User: The target is an effector binding domain-containing protein from Halobacillus: MEIITLPEWKAACRRWEGGYTALSDLKGLIEGVMEEIIGSADLEHVSEQWGFSYHTRADGFVHYSGFQVDESVEIPSTMSIQTIPEQTYLHVQHLKEKNVADTYTAVYQWFKNTGRQPHREPGVEYYDDLPIKFEKYLVPRKMDHHDFDIYIPLQQRDY

The starting design is a 76-residue minibinder: SKKLTKEEEEKKQKEEAEKEIKELFKEVKEVLKALKDIEDNGDDDKDKIKKLKKELKEFSKKMTKAVYYYYMPPIL

The predicted pose of the binder on its target:
Amino acid sequence: MEIITLPEWKAACRRWEGGYTALSDLKGLIEGVMEEIIGSADLEHVSEQWGFSYHTRADGFVHYSGFQVDESVEIPSTMSIQTIPEQTYLHVQHLKEKNVADTYTAVYQWFKNTGRQPHREPGVEYYDDLPIKFEKYLVPRKMDHHDFDIYIPLQQRDY
Amino acid sequence: SKKLTKEEEEKKQKEEAEKEIKELFKEVKEVLKALKDIEDNGDDDKDKIKKLKKELKEFSKKMTKAVYYYYMPPIL
């Protein structure tokens, strides 16, 4: 586990919002984004896909599935630009040989042991102790068993 | 006494998580309805509202945990 600061960046994303009983629809959207990346000649250089999860609902969450772009990239008409501000993260690698639950347990334990806090947008109510979760994974990949990276935005510390 | 394969364990965990998510989803919807009924009736029972909001967050956290601990690696 490591702490990393990323400068402001942009992603072209499809947005999903739904309940925890509709996760198969979310899986389909994420698979569709991967298939669009693979099938587009303009996106041959894209080797990574991102997921941004915001736990702003009691019965579900908001998710963005997409890929990093710069200002010169034309994006698919089904997507919109998300601007990710400069931010410090807890960065954790999940290896496919491990159980995902064990990886996230280690994340929760890290916050407990360090006393650090996840970032929360002012005035926003969250329904999970990790209120914002970013995940990054390779394109192409095996859809049901793969490595991925976890980025948890950290509350900014004063000097 | 025969241990399950990794694939068989993952399938079982997913099925258990799906059942748990269904049950917790019903609990969350009931609490949301109770909160809406209070609002619609103009009820200002602050202690009841606070208790219901606490329950809501506890059920929601359990659902999120079920997703990530019994995981759909393929939220992917």

Where do they meet?

Reply: All structures and outcomes here are computed predictions, not measurements, and real binding may differ. The binder's first helix lies against target loop residues Tyr20, Thr21, Ala58 and Asp59. Its second helix runs along the target's acidic loop from Glu125 to Asp129 and reaches helical residues Leu23, Ala101, Tyr104 and Thr105. Each variant is compared with the reference, the best design so far.

User: Can I order Lys61His with Pro73Phe without worrying about losing binding?

Reply: No, binding is predicted to drop. On the second helix, Lys61 forms a salt bridge with target Asp129, while histidine finds no steady partner. Pro73 grazes target Val100, Asp144 and His146, whereas phenylalanine rests against target Lys27. The lost charge pair is a plausible cause, though neither edit is isolated.

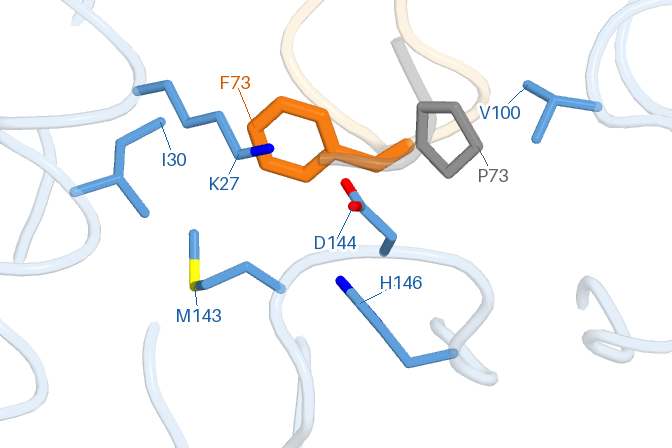
Pro73Phe, with the old side chain gray, the new one orange, and target residues including Lys27, Val100 and Asp144 blue. Each close-up shows one of several predicted models, with close polar atoms joined by dashes; the text counts only contacts that most of the models share.

User: Is Lys57Ser with Ile75Val an upgrade over the reference?

Reply: No, it's a large predicted downgrade. Lys57, on the second helix, pairs with target Glu125 and lies against Tyr127. Near the tail, Ile75 brushes target Leu23, Leu26, Ile30 and Phe61. The variant cannot be placed reliably, so blaming the missing charge or shorter side chains is only an inference.

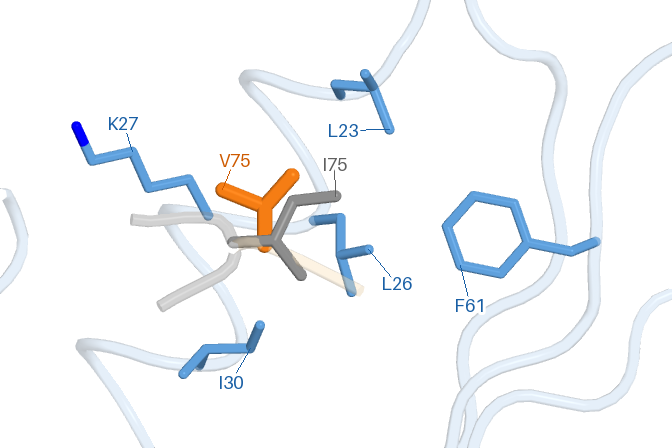
Ile75Val beside target Leu23, Leu26, Ile30 and Phe61.

User: Does binding survive Lys6Pro and Met63Leu intact?

Reply: No, it is expected to weaken. Position 6, early in the first helix, has no steady contact either way. Met63 rests on target Tyr20, but leucine only grazes Ala58, perhaps lacking methionine's flexible reach. Binder Phe25 also loses target Asp59, and binder Ser60 its hydrogen bond to Tyr127's backbone.

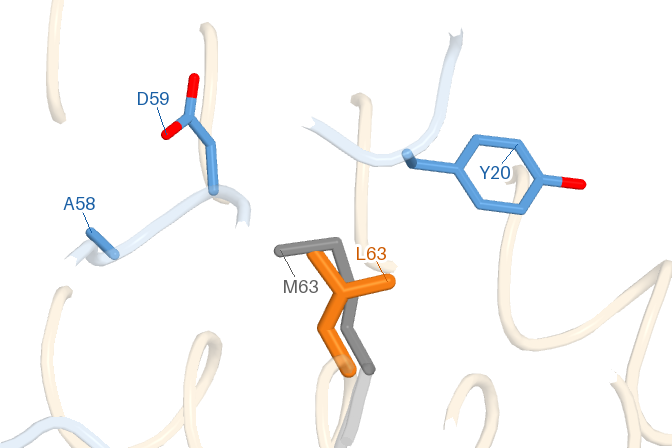
Met63Leu with target Tyr20, Ala58 and Asp59.

User: Tell me whether Ile21Lys with Leu76Met leaves binding better or worse.

Reply: Far worse, in the prediction. Ile21, on the first helix, touches target Tyr20, and the terminal Leu76 touches target Ile30. No dependable arrangement emerges for the variant. Putting a charge where a hydrophobic side chain meets the ring may be costly.

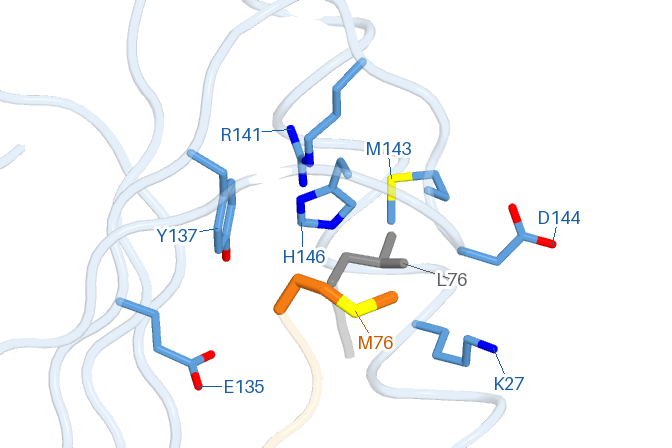
Leu76Met with target Glu135, Tyr137, Arg141 and His146.

User: In what direction, if any, would Val28Ile with Thr64Ala move binding?

Reply: Downward, as modelled. Val28 contacts target Ala58 and Asp59, while isoleucine keeps only Asp59. At 64, on the second helix, alanine still touches target Asp128 but lacks the hydroxyl that bonds to Tyr20. Binder Tyr68 and Tyr69 gain contacts while Ile21, Phe25 and Ser60 lose some, suggesting a looser hold on the target's loops.

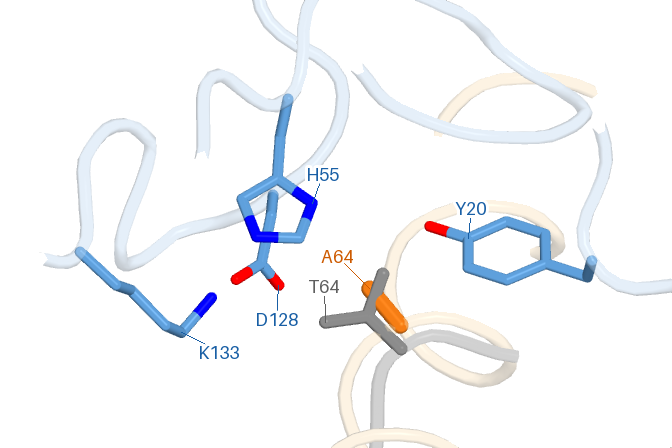
Thr64Ala among target Tyr20, His55, Asp128 and Lys133.

User: If the reference acquires Lys61Arg and Tyr68Leu, which way would binding move?

Reply: Probably nowhere; the prediction stays flat. Arginine preserves the positive charge and the salt bridge to target Asp129. Leucine at 68 keeps tyrosine's contact with target Tyr104 but loses Lys133. Neither edit is carried forward.

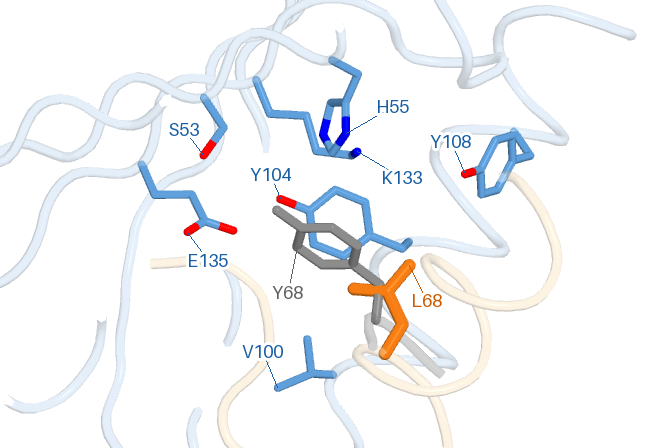
Tyr68Leu with target His55, Tyr104 and Lys133.

User: Can I order Gln13Tyr, Ser60Asp and Val67Leu without losing binding?

Reply: No, predicted binding drops sharply. Gln13 has no steady contact, but Ser60 hydrogen-bonds to the backbones of target Ala58 and Tyr127, and Val67 nestles against target Tyr20 and Leu23. The variant's placement is uncertain. Aspartate may fit poorly between acidic loops, and leucine may crowd its neighbors.

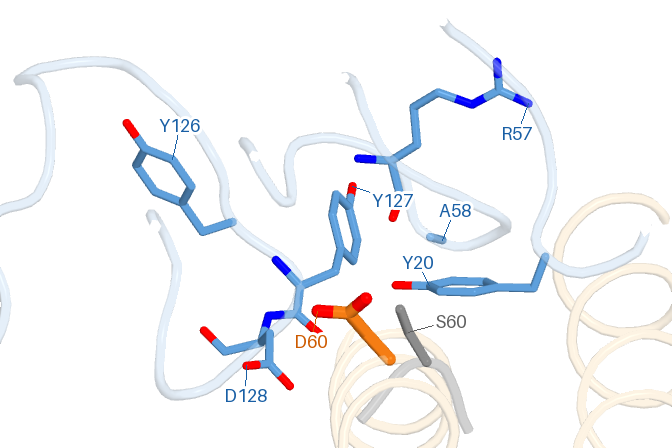
Ser60Asp, with the variant laid onto the earlier design's pose, near target Ala58, Tyr127 and Asp128.

User: Is the combination of Lys29Phe, Tyr68Met and Met72Ser an upgrade?

Reply: No, it's a computed downgrade. Phenylalanine removes the first helix's salt bridge to target Asp59. Methionine at 68 keeps target Tyr104 and trades Lys133 for Ala101, while position 72 goes from no steady contact to skimming target Met143. Binder Ile21, Phe25 and Val28 all lose contacts, which may outweigh Ile75 gaining target Phe61.

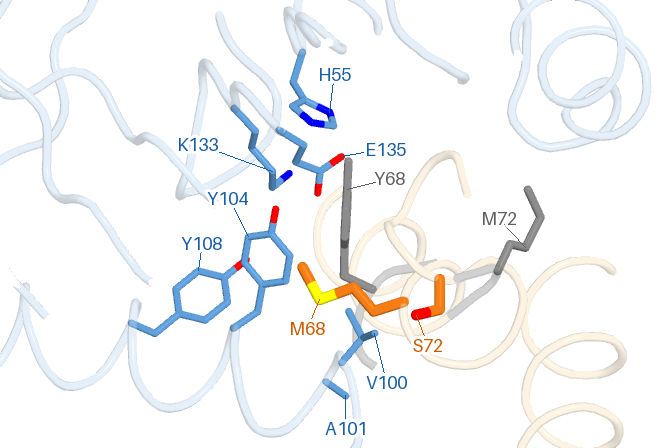
Tyr68Met and Met72Ser with target Ala101, Tyr104 and Lys133.

User: Does binding survive Phe25Tyr and Tyr71Leu intact?

Reply: Yes, it is predicted to stay about level. Either ring at 25 lies against target Thr21 and Asp59, and neither residue at 71 holds a steady contact. Binder Tyr68 picks up target His55, but the starting design remains the reference.

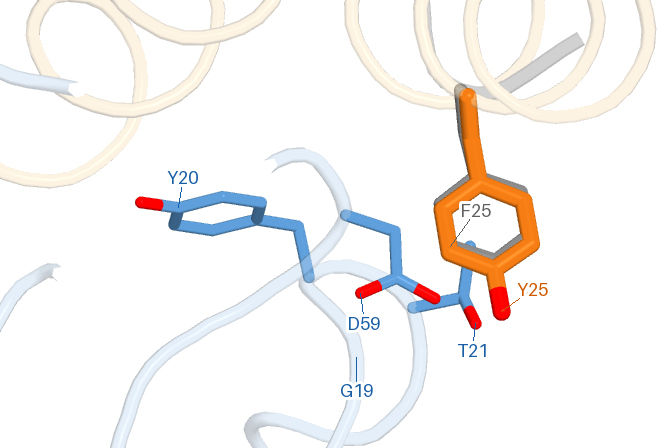
Phe25Tyr beside target Tyr20, Thr21 and Asp59.

User: Tell me whether Val28Thr with Pro73Asn binds better or worse.

Reply: Neither; modelled binding looks about equal. Threonine, shaped much like valine, keeps target Ala58 and Asp59. Asparagine settles against target Val100, which proline only grazes. Binder Ile75 gains target Lys27 as binder Leu56 loses Tyr127, and the reference stands.

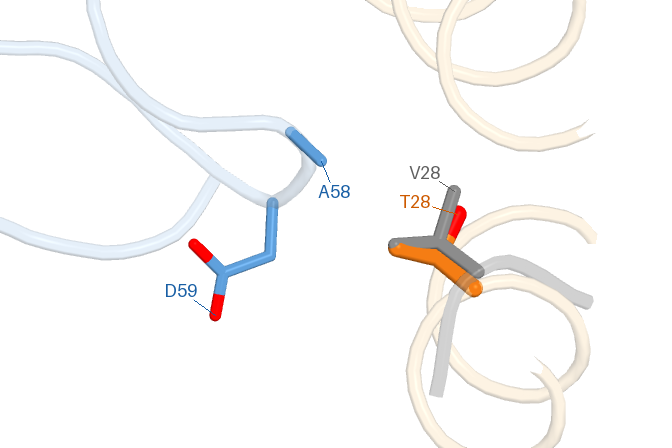
Val28Thr with target Ala58 and Asp59.

User: In what direction would Phe25Tyr with Ala34Gln move binding?

Reply: Upward, by the prediction, so both edits enter the reference. Tyr25 again keeps target Thr21 and Asp59, and position 34, on the first helix, has no steady contact before or after. Binder Met72 gains target Leu26, but the contacts don't clearly explain the improvement.

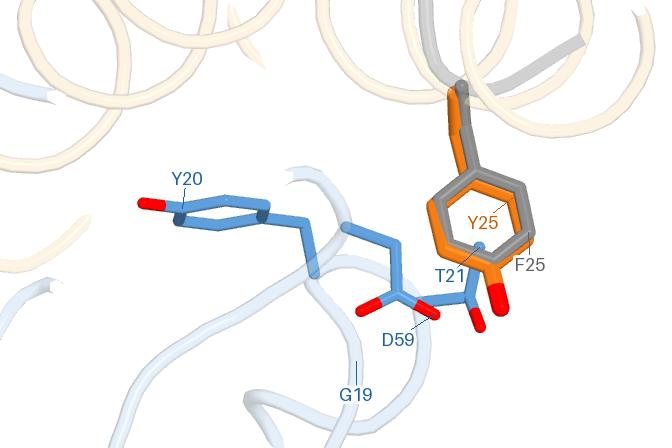
Phe25Tyr with target Gly19, Tyr20, Thr21 and Asp59.

User: Suppose this reference acquires Ser60Gly, Tyr68Ile and Tyr69Thr. Where does binding go?

Reply: Downward, as computed. Glycine gives up serine's hydrogen bonds to the target backbone. In this reference, Tyr68 bonds to target Ser53 and touches His55, Tyr104 and Lys133; isoleucine meets Val100, Ala101 and Tyr104 instead. Tyr69 lies against target Ala101 and Tyr104 and bonds to Thr105, all of which threonine loses. The smaller side chains probably sacrifice too much together.

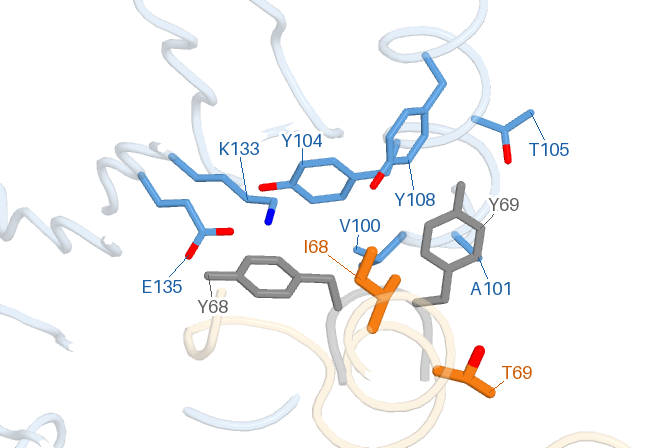
Tyr68Ile and Tyr69Thr with target Ala101, Tyr104, Thr105 and Lys133.

User: Can I order Ile21Ser, Pro73His and Pro74Leu without worrying about binding?

Reply: No, a steep drop is expected. Serine loses Ile21's contact with target Tyr20. Pro74 sits against target His146 and Phe148, whereas leucine merely brushes Lys27, Met143 and Asp144. His73 keeps target Val100 and adds a hydrogen bond to His145, and binder Tyr68 gains contacts, apparently without compensating. Both variants replacing Ile21 fare badly, suggesting its hydrophobic contact matters.

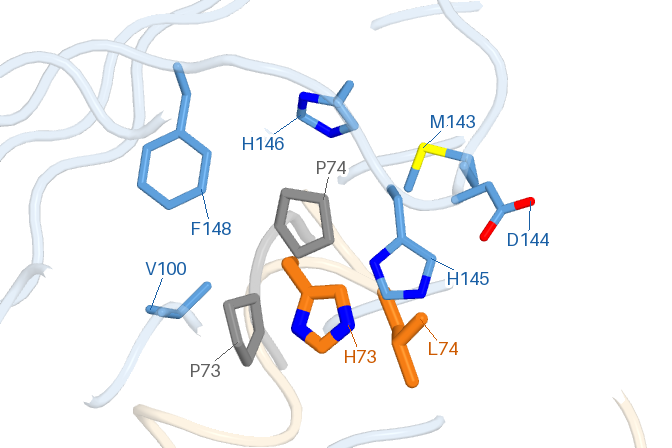
Pro73His and Pro74Leu with target Val100, His145, His146 and Phe148.

User: Is Tyr69Phe with Pro74Leu an upgrade?

Reply: No, it's a predicted sideways move, and neither edit is kept. Without the hydroxyl, Phe69 loses hydrogen bonding to target Thr105, but retains Ala101 and Tyr104 and adds Tyr108. Leu74 again leaves target His146 and Phe148, while binder Leu76 gains Tyr137 and Arg141. The ring at 69 may matter more than its hydroxyl, and Pro74Leu seems tolerable here.

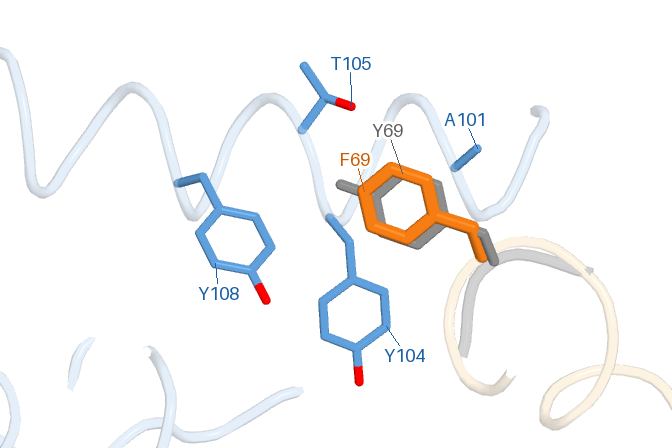
Tyr69Phe with target Ala101, Tyr104, Thr105 and Tyr108.

User: Does binding survive Tyr25Asp, Leu56Val and Thr64Asn intact?

Reply: Yes, and it is predicted to improve, so all three join the reference. Asn64 keeps threonine's hydrogen bond to target Tyr20 and adds bonds to His55 and Lys133, as suits an amide that both donates and accepts. Val56 keeps target Tyr127 but loses Ala58. Asp25 still touches target Thr21, though it puts a like charge near Asp59. Binder Ser60 loses its bond to target Tyr127 but rests against it. The asparagine network plausibly outweighs these costs, although no variant isolates it.

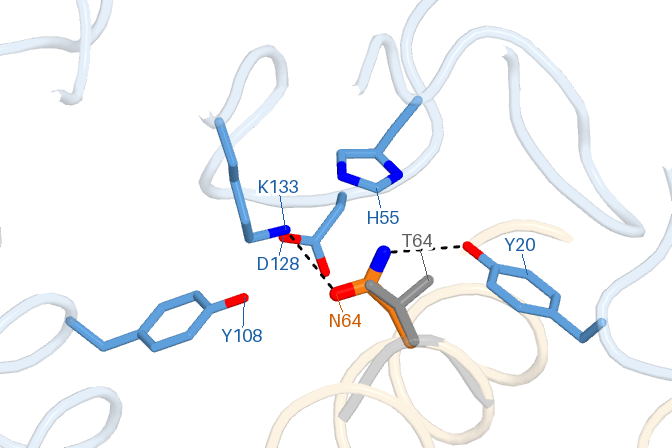
Thr64Asn among target Tyr20, His55, Asp128 and Lys133.

User: Tell me whether Ser60Asp, Met63Phe and Tyr71Pro leave binding better or worse.

Reply: Much worse, as modelled. In the reference, Ser60 bonds to target Ala58's backbone, Met63 touches target Tyr20, and Tyr71 now meets target Leu23. The variant has no trustworthy placement. Aspartate at 60 is again suspect, but phenylalanine could crowd the site and proline could disrupt the second helix.

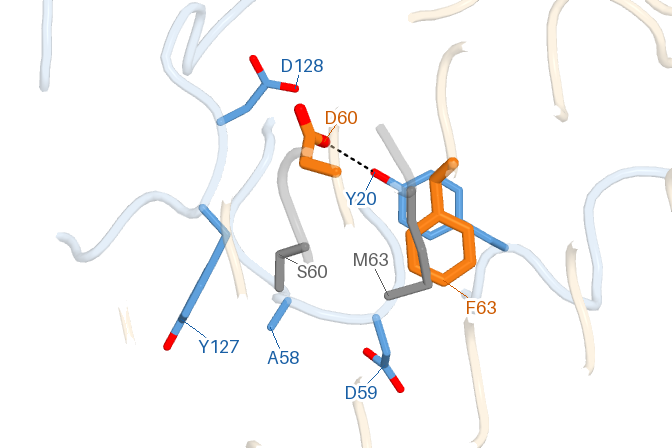
Ser60Asp and Met63Phe with target Tyr20, Ala58, Asp59 and Tyr127.

User: In what direction, if any, would Tyr71Leu with Pro74Tyr move binding?

Reply: Upward, according to the prediction, and both edits are kept. Leu71 preserves the hydrophobic contact with target Leu23. Pro74 only skims target Met143 and Asp144 in this reference, whereas Tyr74 hydrogen-bonds through its backbone to target Lys27. Binder Leu76 gains target Glu135 and Phe148, and binder Lys65 gains Tyr108, though Tyr69 loses its bond to the backbone of target Thr105. A better-seated tail may explain the gain.

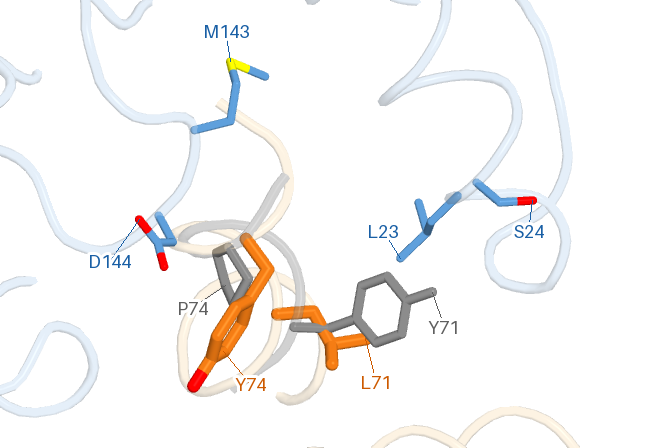
Pro74Tyr and Tyr71Leu with target Leu23, Ser24, Met143 and Asp144.

User: Which design is best overall, and what does this target want?

Reply: The best carries Phe25Asp, Ala34Gln, Leu56Val, Thr64Asn, Tyr71Leu and Pro74Tyr. It has a confidently modelled interface and is predicted to bind far better than the start: SKKLTKEEEEKKQKEEAEKEIKELDKEVKEVLKQLKDIEDNGDDDKDKIKKLKKEVKEFSKKMNKAVYYYLMPYIL

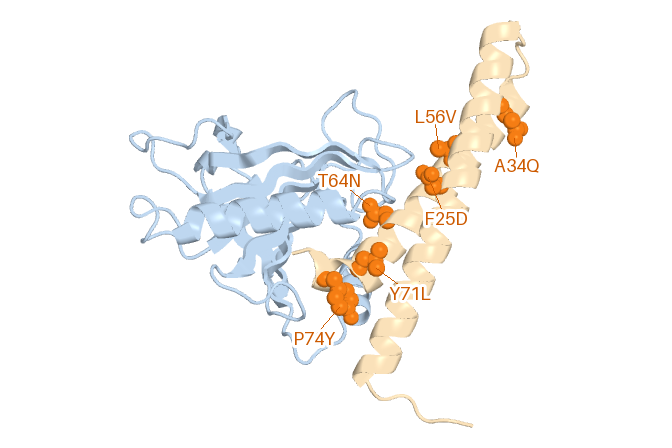
The final complex, with the target pale blue, the binder pale orange and side chains that differ from the start as orange spheres.

The predictions favor an interface carried mainly by the second helix, though edits come in groups, so single-position preferences are inferences. Its polar stretch suits positive charges at 57 and 61 facing target Glu125 and Asp129, a small serine at 60 beside target Ala58, and asparagine at 64 linking target Tyr20, His55 and Lys133.

They also favor hydrophobic side chains at binder 21, 63 and 67 around target Tyr20, a bulky residue at 68 and an aromatic ring at 69 against target Tyr104. Toward the tail, nonpolar residues at 71 and 75 meet target Leu23, and Leu76 reaches target Tyr137 and Phe148. Binder position 25 appears more permissive.

The predictions argue against aspartate at 60, polar or charged replacements at 21, removing the salt bridges at 29, 57 or 61, shrinking 60, 68 and 69 together, and possibly proline at 71.